Q: The target is a group 1 truncated hemoglobin from Halomonadaceae.

Target sequence: MHVHRYATPLLLALWLTGCAAQDATQPSLYTRLGGMSTIDNVVENMLYRVADDPEVVVFFANTNIDHFAEAFATQLCDISDGPCQYDGPPMDRAHQHMGINDAHFNRVVEYLADAMEEEGVPLAEQNELLGRLAPLYEDIMRRQ

Starting minibinder: SNSTNLYALAIFMLINMYFYGGVSFESIEKVILSLMEDAREEGDEEGLRMLEDFYEFIKKEAAQ

This is the structural model for those sequences.
């Protein structure tokens, strides 16, 4: 008697069909990046590039850089529609009058893009991730 | 200046640690205050202004 095996897959398929219909045209950016292992590798690569500047390292004397790595990987997972939940305070662009100009933010973008390239992320996915990230910092960038 | 560019990178990292990493306001505050002291000692007025603006921003966020 194998009725349970057929019923279980059919019920899961019906449930997943509802969800899959929402995703049917394209896998999420998270999946196209290569999932969490790729995101973690990209963030680690970015940090190696940042850490090559001894001046940056001294600025974080009491900060655990691994906390940044986890935080940024979570942000990239969230904005790429991955399985990460953001439950912190709203990151509202309206709060953004912080005196950082677009040249300063371009250096962050450069580190991240170089890390994605080295980790083998295709250019289309790199550009899509950067396009989702940039609006979070848009006020900063407008100050040229 | 080069130090002003490094403060901007530091602020980006601190924003991520606060919003996505669950790092306490008190831990963020210690780093901000240390960076502001460095900017004062270097005479980096642009960097100091940037750090002051960030400090006001993060204080408002922590108060919510």
């Amino acid at each position: 008697m194998h009725v349970h095996r057929y019923a279980t897959p059919l019920l899961l398929a019906l449930w997943l069909t509802g969800c899959a219909a929402q995703d049917a045209t394209q896998p999420s950016l998270y999946t196209r990046l290569g999932g969490m292992s790729t995101i973690d590798n990209v963030v680690e690569n970015m940090l190696y590039r940042v850490a090559d500047d001894p001046e940056v390292v001294v600025f974080f004397a009491n900060t655990n850089i691994d906390h940044f790595a986890e935080a940024f990987a979570t942000q990239l997972c969230d904005i790429s529609d991955g399985p990460c939940q953001y439950d912190g305070p709203p990151m509202d662009r309206a709060h953004q009058h912080m005196g950082i100009n677009d040249a300063h933010f371009n250096r962050v973008v450069e580190y991240l893009a170089d890390a994605m390239e080295e980790e083998g992320v295709p250019l289309a996915e790199q550009n899509e991730l950067l396009g989702r990230l940039a609006p979070l910092y848009e006020d900063i960038m407008r100050r040229q | 200046s080069n130090s002003t560019n490094l403060y901007a990178l530091a602020i980006f990292m601190l924003i991520n640690m606060y919003f996505y990493g669950g790092v306490s306001f008190e831990s963020i505050e210690k780093v901000i205050l240390s960076l502001m002291e460095d900017a004062r000692e270097e005479g980096d007025e642009e960097g100091l202004r940037m750090l002051e603006d960030f400090y006001e921003f993060i204080k408002k966020e922590a108060a919510q």

All structures and binding effects here are model predictions, not experimental findings.

What does A8M+N16D do in the binder's first helix?

A: It ranks lower than the start, which remains the reference, and has no reliable pose. Binder A8 lay against target H104, and binder N16 against target F68 and F72. Burying a charge beside those rings may be costly.

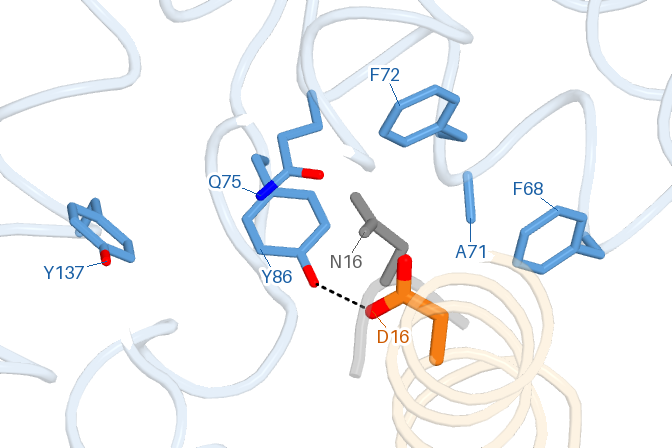
N16D near target F68 and F72, with the old side chain gray, the new one orange and target residues blue. In every panel, a dashed line is a polar contact in that particular model; the discussion ignores those that don't recur across predictions.

Q: And A8E+N16L?

A: This pair also ranks lower, with an uncertain pose. Leucine should suit the target's phenylalanines, so glutamate could be responsible, or the site may need asparagine's polar amide.

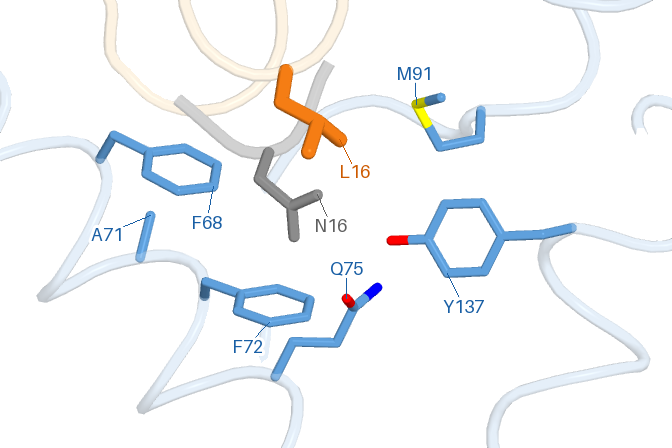
N16L with target F68, F72 and Y137.

Q: How does E46R+E61L fare in the third helix?

A: It is predicted to destabilize the complex. Binder E46 only grazed target H104, and binder E61 target P89. Such light contacts don't explain the loss of a dependable pose, though removing both negative charges might matter.

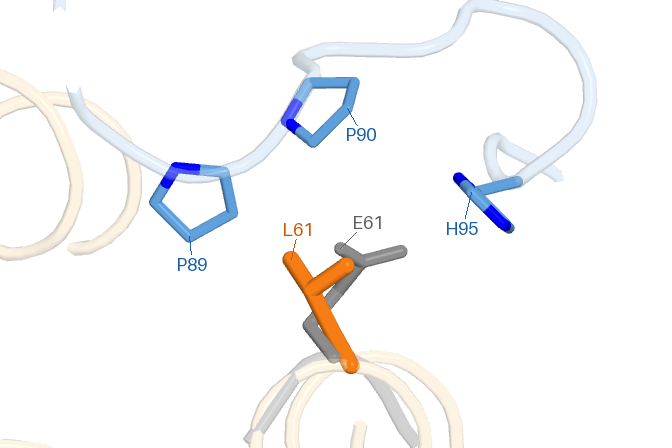
E61L overlaid on the reference pose near target P89 and H95.

Q: What about N5D+I15M?

A: The design ranks higher and becomes the reference. Binder D5 gives up asparagine's hydrogen bond to target H104, while binder M15 keeps target M98 but leaves M91 and Y137. Those losses don't explain the gain. Aspartate may suit the nearby positive charge of target R107.

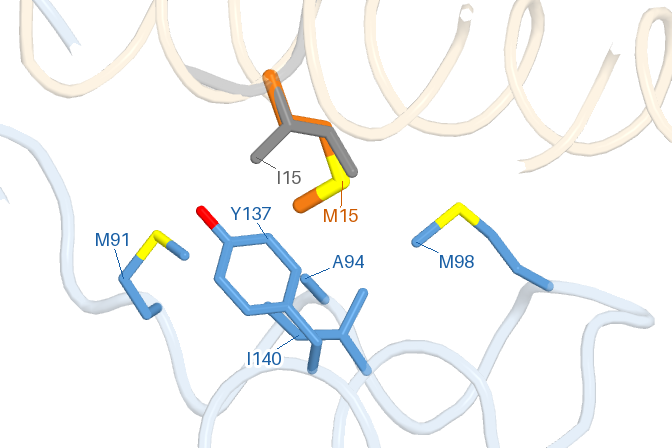
I15M with target M91, M98 and Y137.

Q: What happens with L35G+E61G?

A: It ranks far lower, and its placement is unclear. Binder L35, in the second helix, rested on target F59. Glycine offers no side chain to that ring, and both glycines could loosen their helices.

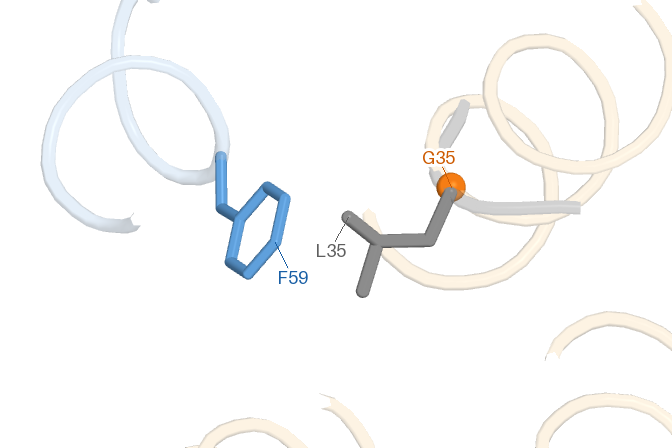
L35G overlaid on the reference pose beside target F59.

Q: And F19L+D53E?

A: The ranking is essentially unchanged, so the reference stays. Binder L19 keeps target M91 but loses P89, and binder position 53 remains marginal to the interface. A ring at 19 appears dispensable when a nonpolar side chain replaces it.

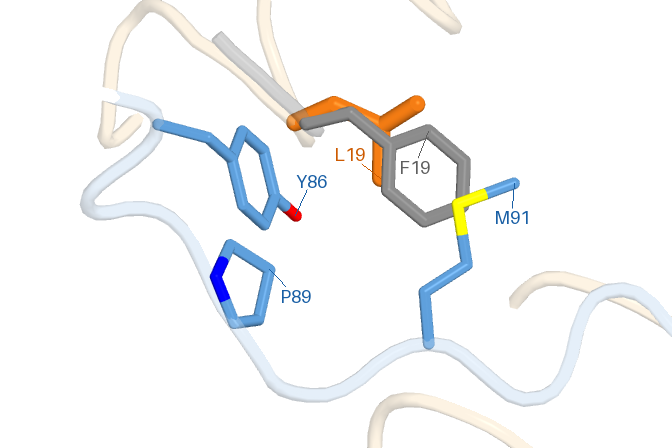
F19L with target Y86, P89 and M91.

Q: How about L9Q+F19E?

A: The prediction is strong destabilization, without a trustworthy pose. Binder L9 sat among target V56, R107, V108 and Y111, and binder F19 on target P89 and M91. Polar replacements probably suit these largely greasy patches poorly.

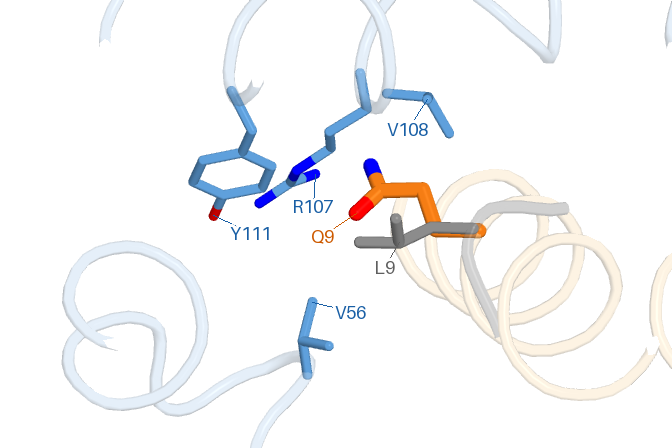
L9Q overlaid on the reference pose among target V56, V108 and Y111.

Q: What does F12R+F19W give?

A: A lower rank and no settled pose. Binder F12 filled a pocket of target F68, F72, F105, V108 and Y137, where arginine would bury a charge. Tryptophan at binder position 19 may also be too bulky.

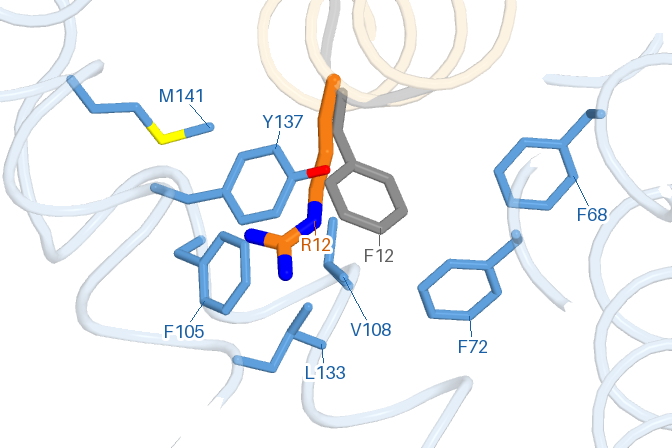
F12R overlaid on the reference pose among target F68, F72 and F105.

Q: And M13A+M15P?

A: This design ranks far lower and cannot be placed reliably. Binder M13 reached target V50, F60 and F68, a span alanine cannot cover. Proline replaces the methionine touching target M98 and likely distorts the binder's main contact helix.

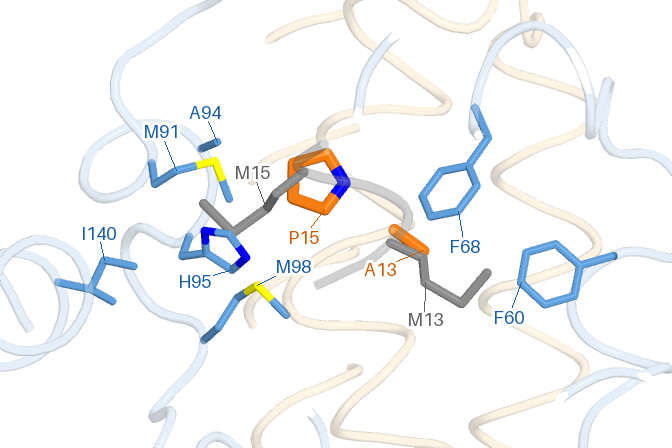
M13A and M15P with target F60, F68 and M98.

Q: Where does F12Y+F19P land?

A: Far below the reference, again with a doubtful pose. Tyrosine adds a hydroxyl to the target's aromatic pocket, and proline removes the ring lying on target P89 and M91 while straining the helix. Either could account for the drop.

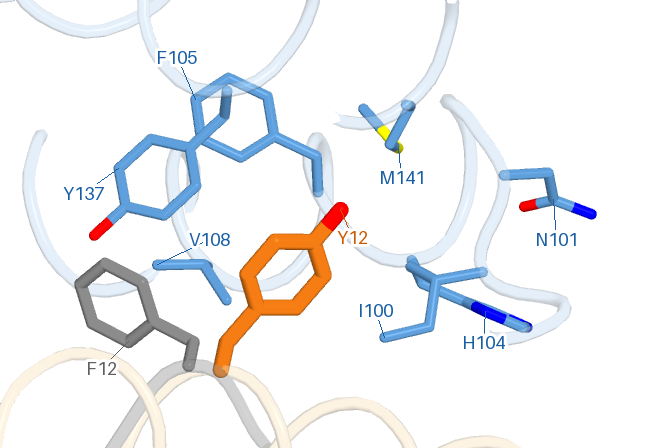
F12Y with target F105, V108 and Y137.

Q: What about L6K+M13R?

A: It is predicted to destabilize the complex greatly, and no clear pose emerges. Binder L6 lay against target E55 and F59, where lysine might pair with the glutamate. The likelier problem is arginine taking binder M13's place among nonpolar target residues.

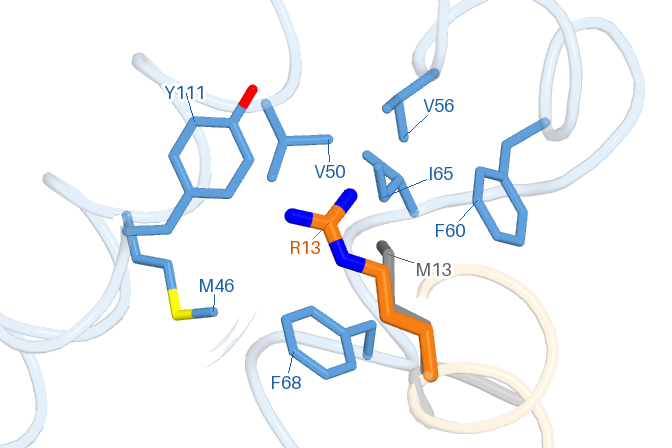
M13R overlaid on the reference pose near target V50, F60 and F68.

Q: How does T4S+A8F do?

A: It is predicted to stabilize the complex and becomes the reference. Binder S4 touches target H104 as threonine did. Where alanine met only H104, binder F8 also reaches target I100, F105 and V108. The ring plausibly fills spare hydrophobic space, though the mutations aren't tested separately.

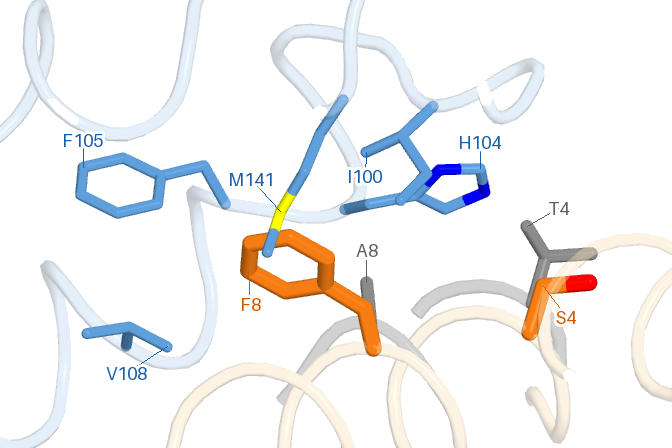
A8F and T4S with target I100, H104, F105 and V108.

Q: And L9I+D53N?

A: That pair ranks lower. Binder I9 keeps target F60 and picks up V56 and R107 but loses Y111, while binder N53 lets go of target M98. Binder F12 also slips off target F105, so isoleucine's branching may disturb the fit nearby.

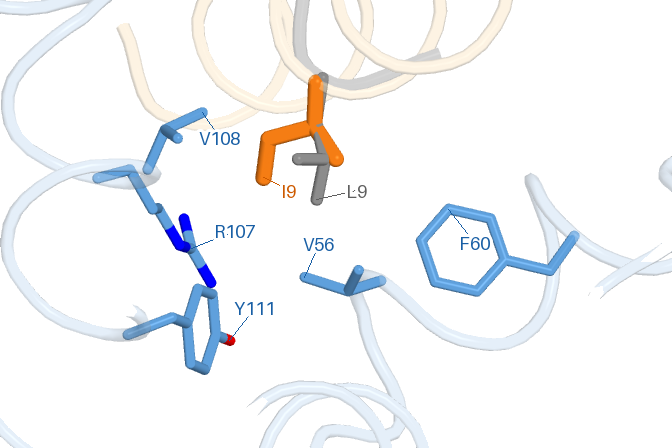
L9I with target V56, F60, R107 and Y111.

Q: What comes of F19R+Q64L?

A: It ranks below the reference. Binder R19 holds target M91 but not P89, and binder position 64 makes no lasting contact either way. Leucine also lost P89 without a drop, so charge or wider shifts may matter more: binder F8 leaves target I100, and binder K60 approaches the like-charged target R143.

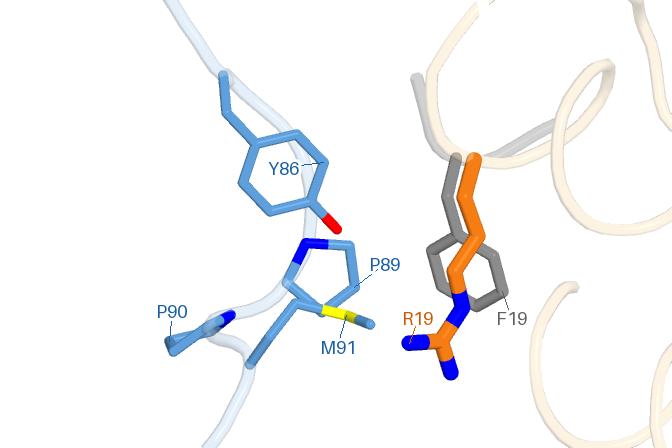
F19R with target Y86, P89 and M91.

Q: How about L6V+M17A?

A: Destabilization is predicted. Binder V6 retains target E55, V56 and F59 but loses R107. Binder M17 lay on target H67 and F68, whereas alanine only brushes target A71. Losing that long nonpolar side chain seems the larger cost.

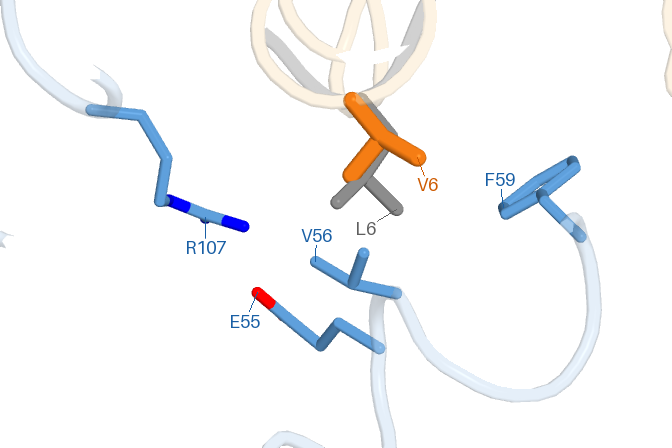
L6V with target E55, V56, F59 and R107.

Q: And D5S+F19Y?

A: The design ranks lower. Binder Y19 adds target Y86 to P89 and M91, but binder S5 loses target H104 and carries no negative charge to complement target R107. That loss may outweigh the added contact, or tyrosine's hydroxyl may be unwelcome.

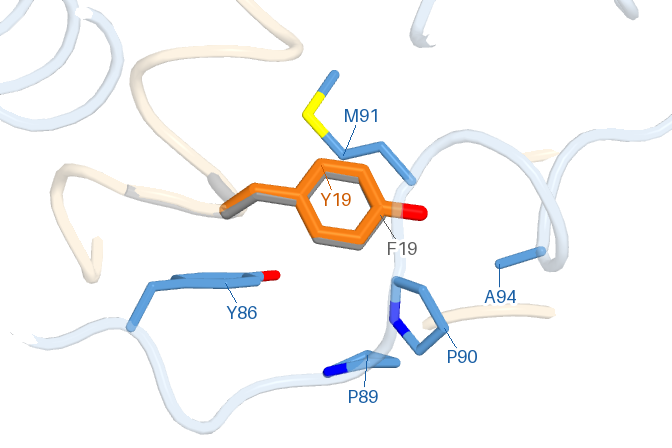
F19Y with target Y86, P89 and M91.

Q: What does F8K+M15Y do?

A: It ranks much lower, and the binder shifts position. Binder K8 only skims target H104 and Y137, vacating the pocket phenylalanine filled. Binder Y15 keeps target I140 but loses M91 and Y137, and binder N16 loses a hydrogen bond to target Y137. A charge at 8 and a bulky ring at 15 could each unseat the helix.

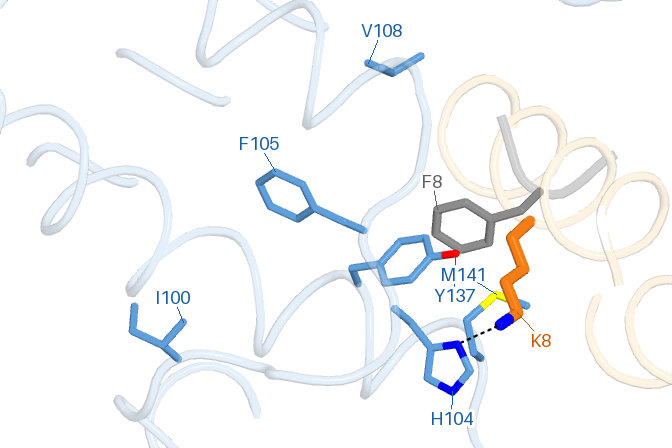
F8K with target I100, H104, F105 and V108.

Q: What about L6Q+L35A?

A: This pair ranks higher and becomes the reference. Binder Q6 only brushes target E55, V56, F59 and R107, which leucine pressed against. Binder A35, however, sits on target F59, which the larger leucine only grazed in the previous reference. Binder V31 gains target F59 and T63, and binder A10 gains target F60. Less bulk may let the second helix settle closer.

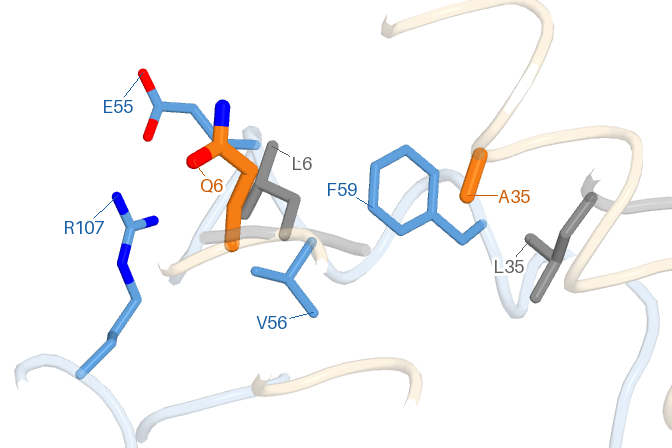
L6Q and L35A with target E55, V56, F59 and R107.

Q: And Q6L+S34R?

A: It ranks lower, leaving the reference in place. Binder L6 regains its closer contacts with target E55, V56, F59 and R107, and binder R34 leans on target F59, which serine hardly reached. The added contacts don't explain the decline, unless they crowd that ring.

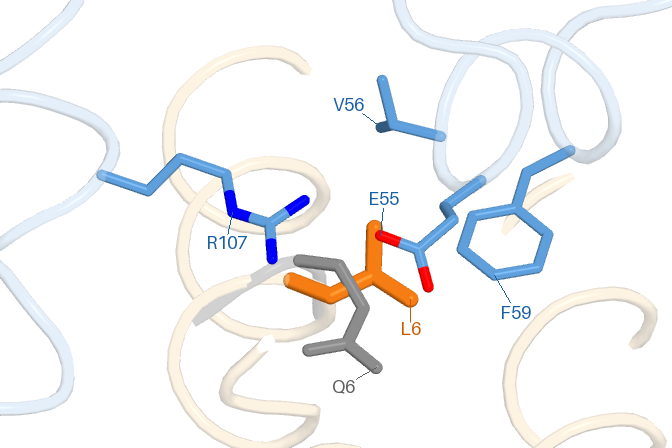
Q6L with target E55, V56, F59 and R107.

Q: Which design is best overall?

A: The one carrying T4S+N5D+L6Q+A8F+I15M+L35A, which ranks far higher than the start and has a confidently predicted interface.

Final sequence: SNSSDQYFLAIFMLMNMYFYGGVSFESIEKVILSAMEDAREEGDEEGLRMLEDFYEFIKKEAAQ

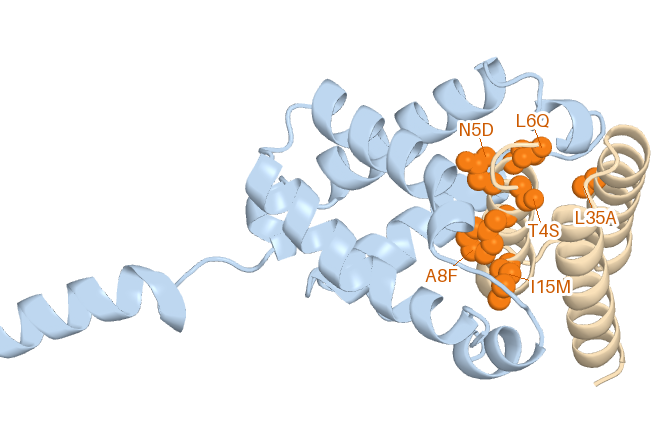
The final complex, with the target pale blue, the binder pale orange and side chains that differ from the start as orange spheres.

Q: What does this target want from a binder?

A: The predictions favor an unbroken first helix with a hydrophobic face. Binder F8 and F12 put rings into the pockets around target I100, F105, F68 and F72. Binder L9 supplies a leucine against target V108 and Y111, while binder M13, M15 and M17 offer flexible nonpolar chains to target F60, M91 and F68. Phenylalanine or leucine serves at binder position 19, and neither replacement for binder N16 was part of a gain.

At the rim, the favored design forms salt bridges from binder D5 to target R107 and from binder E61 to target R93. Binder E46 hydrogen-bonds to target H104, and binder Y20 to the target backbone around Y86. Near target F59, the predictions favor glutamine at binder position 6 together with alanine at 35.

They disfavor charges on the hydrophobic face, proline or glycine substitutions in the helices, and shortening binder M13 or M17. Since every design changes a pair of residues, these preferences for single positions remain inferences.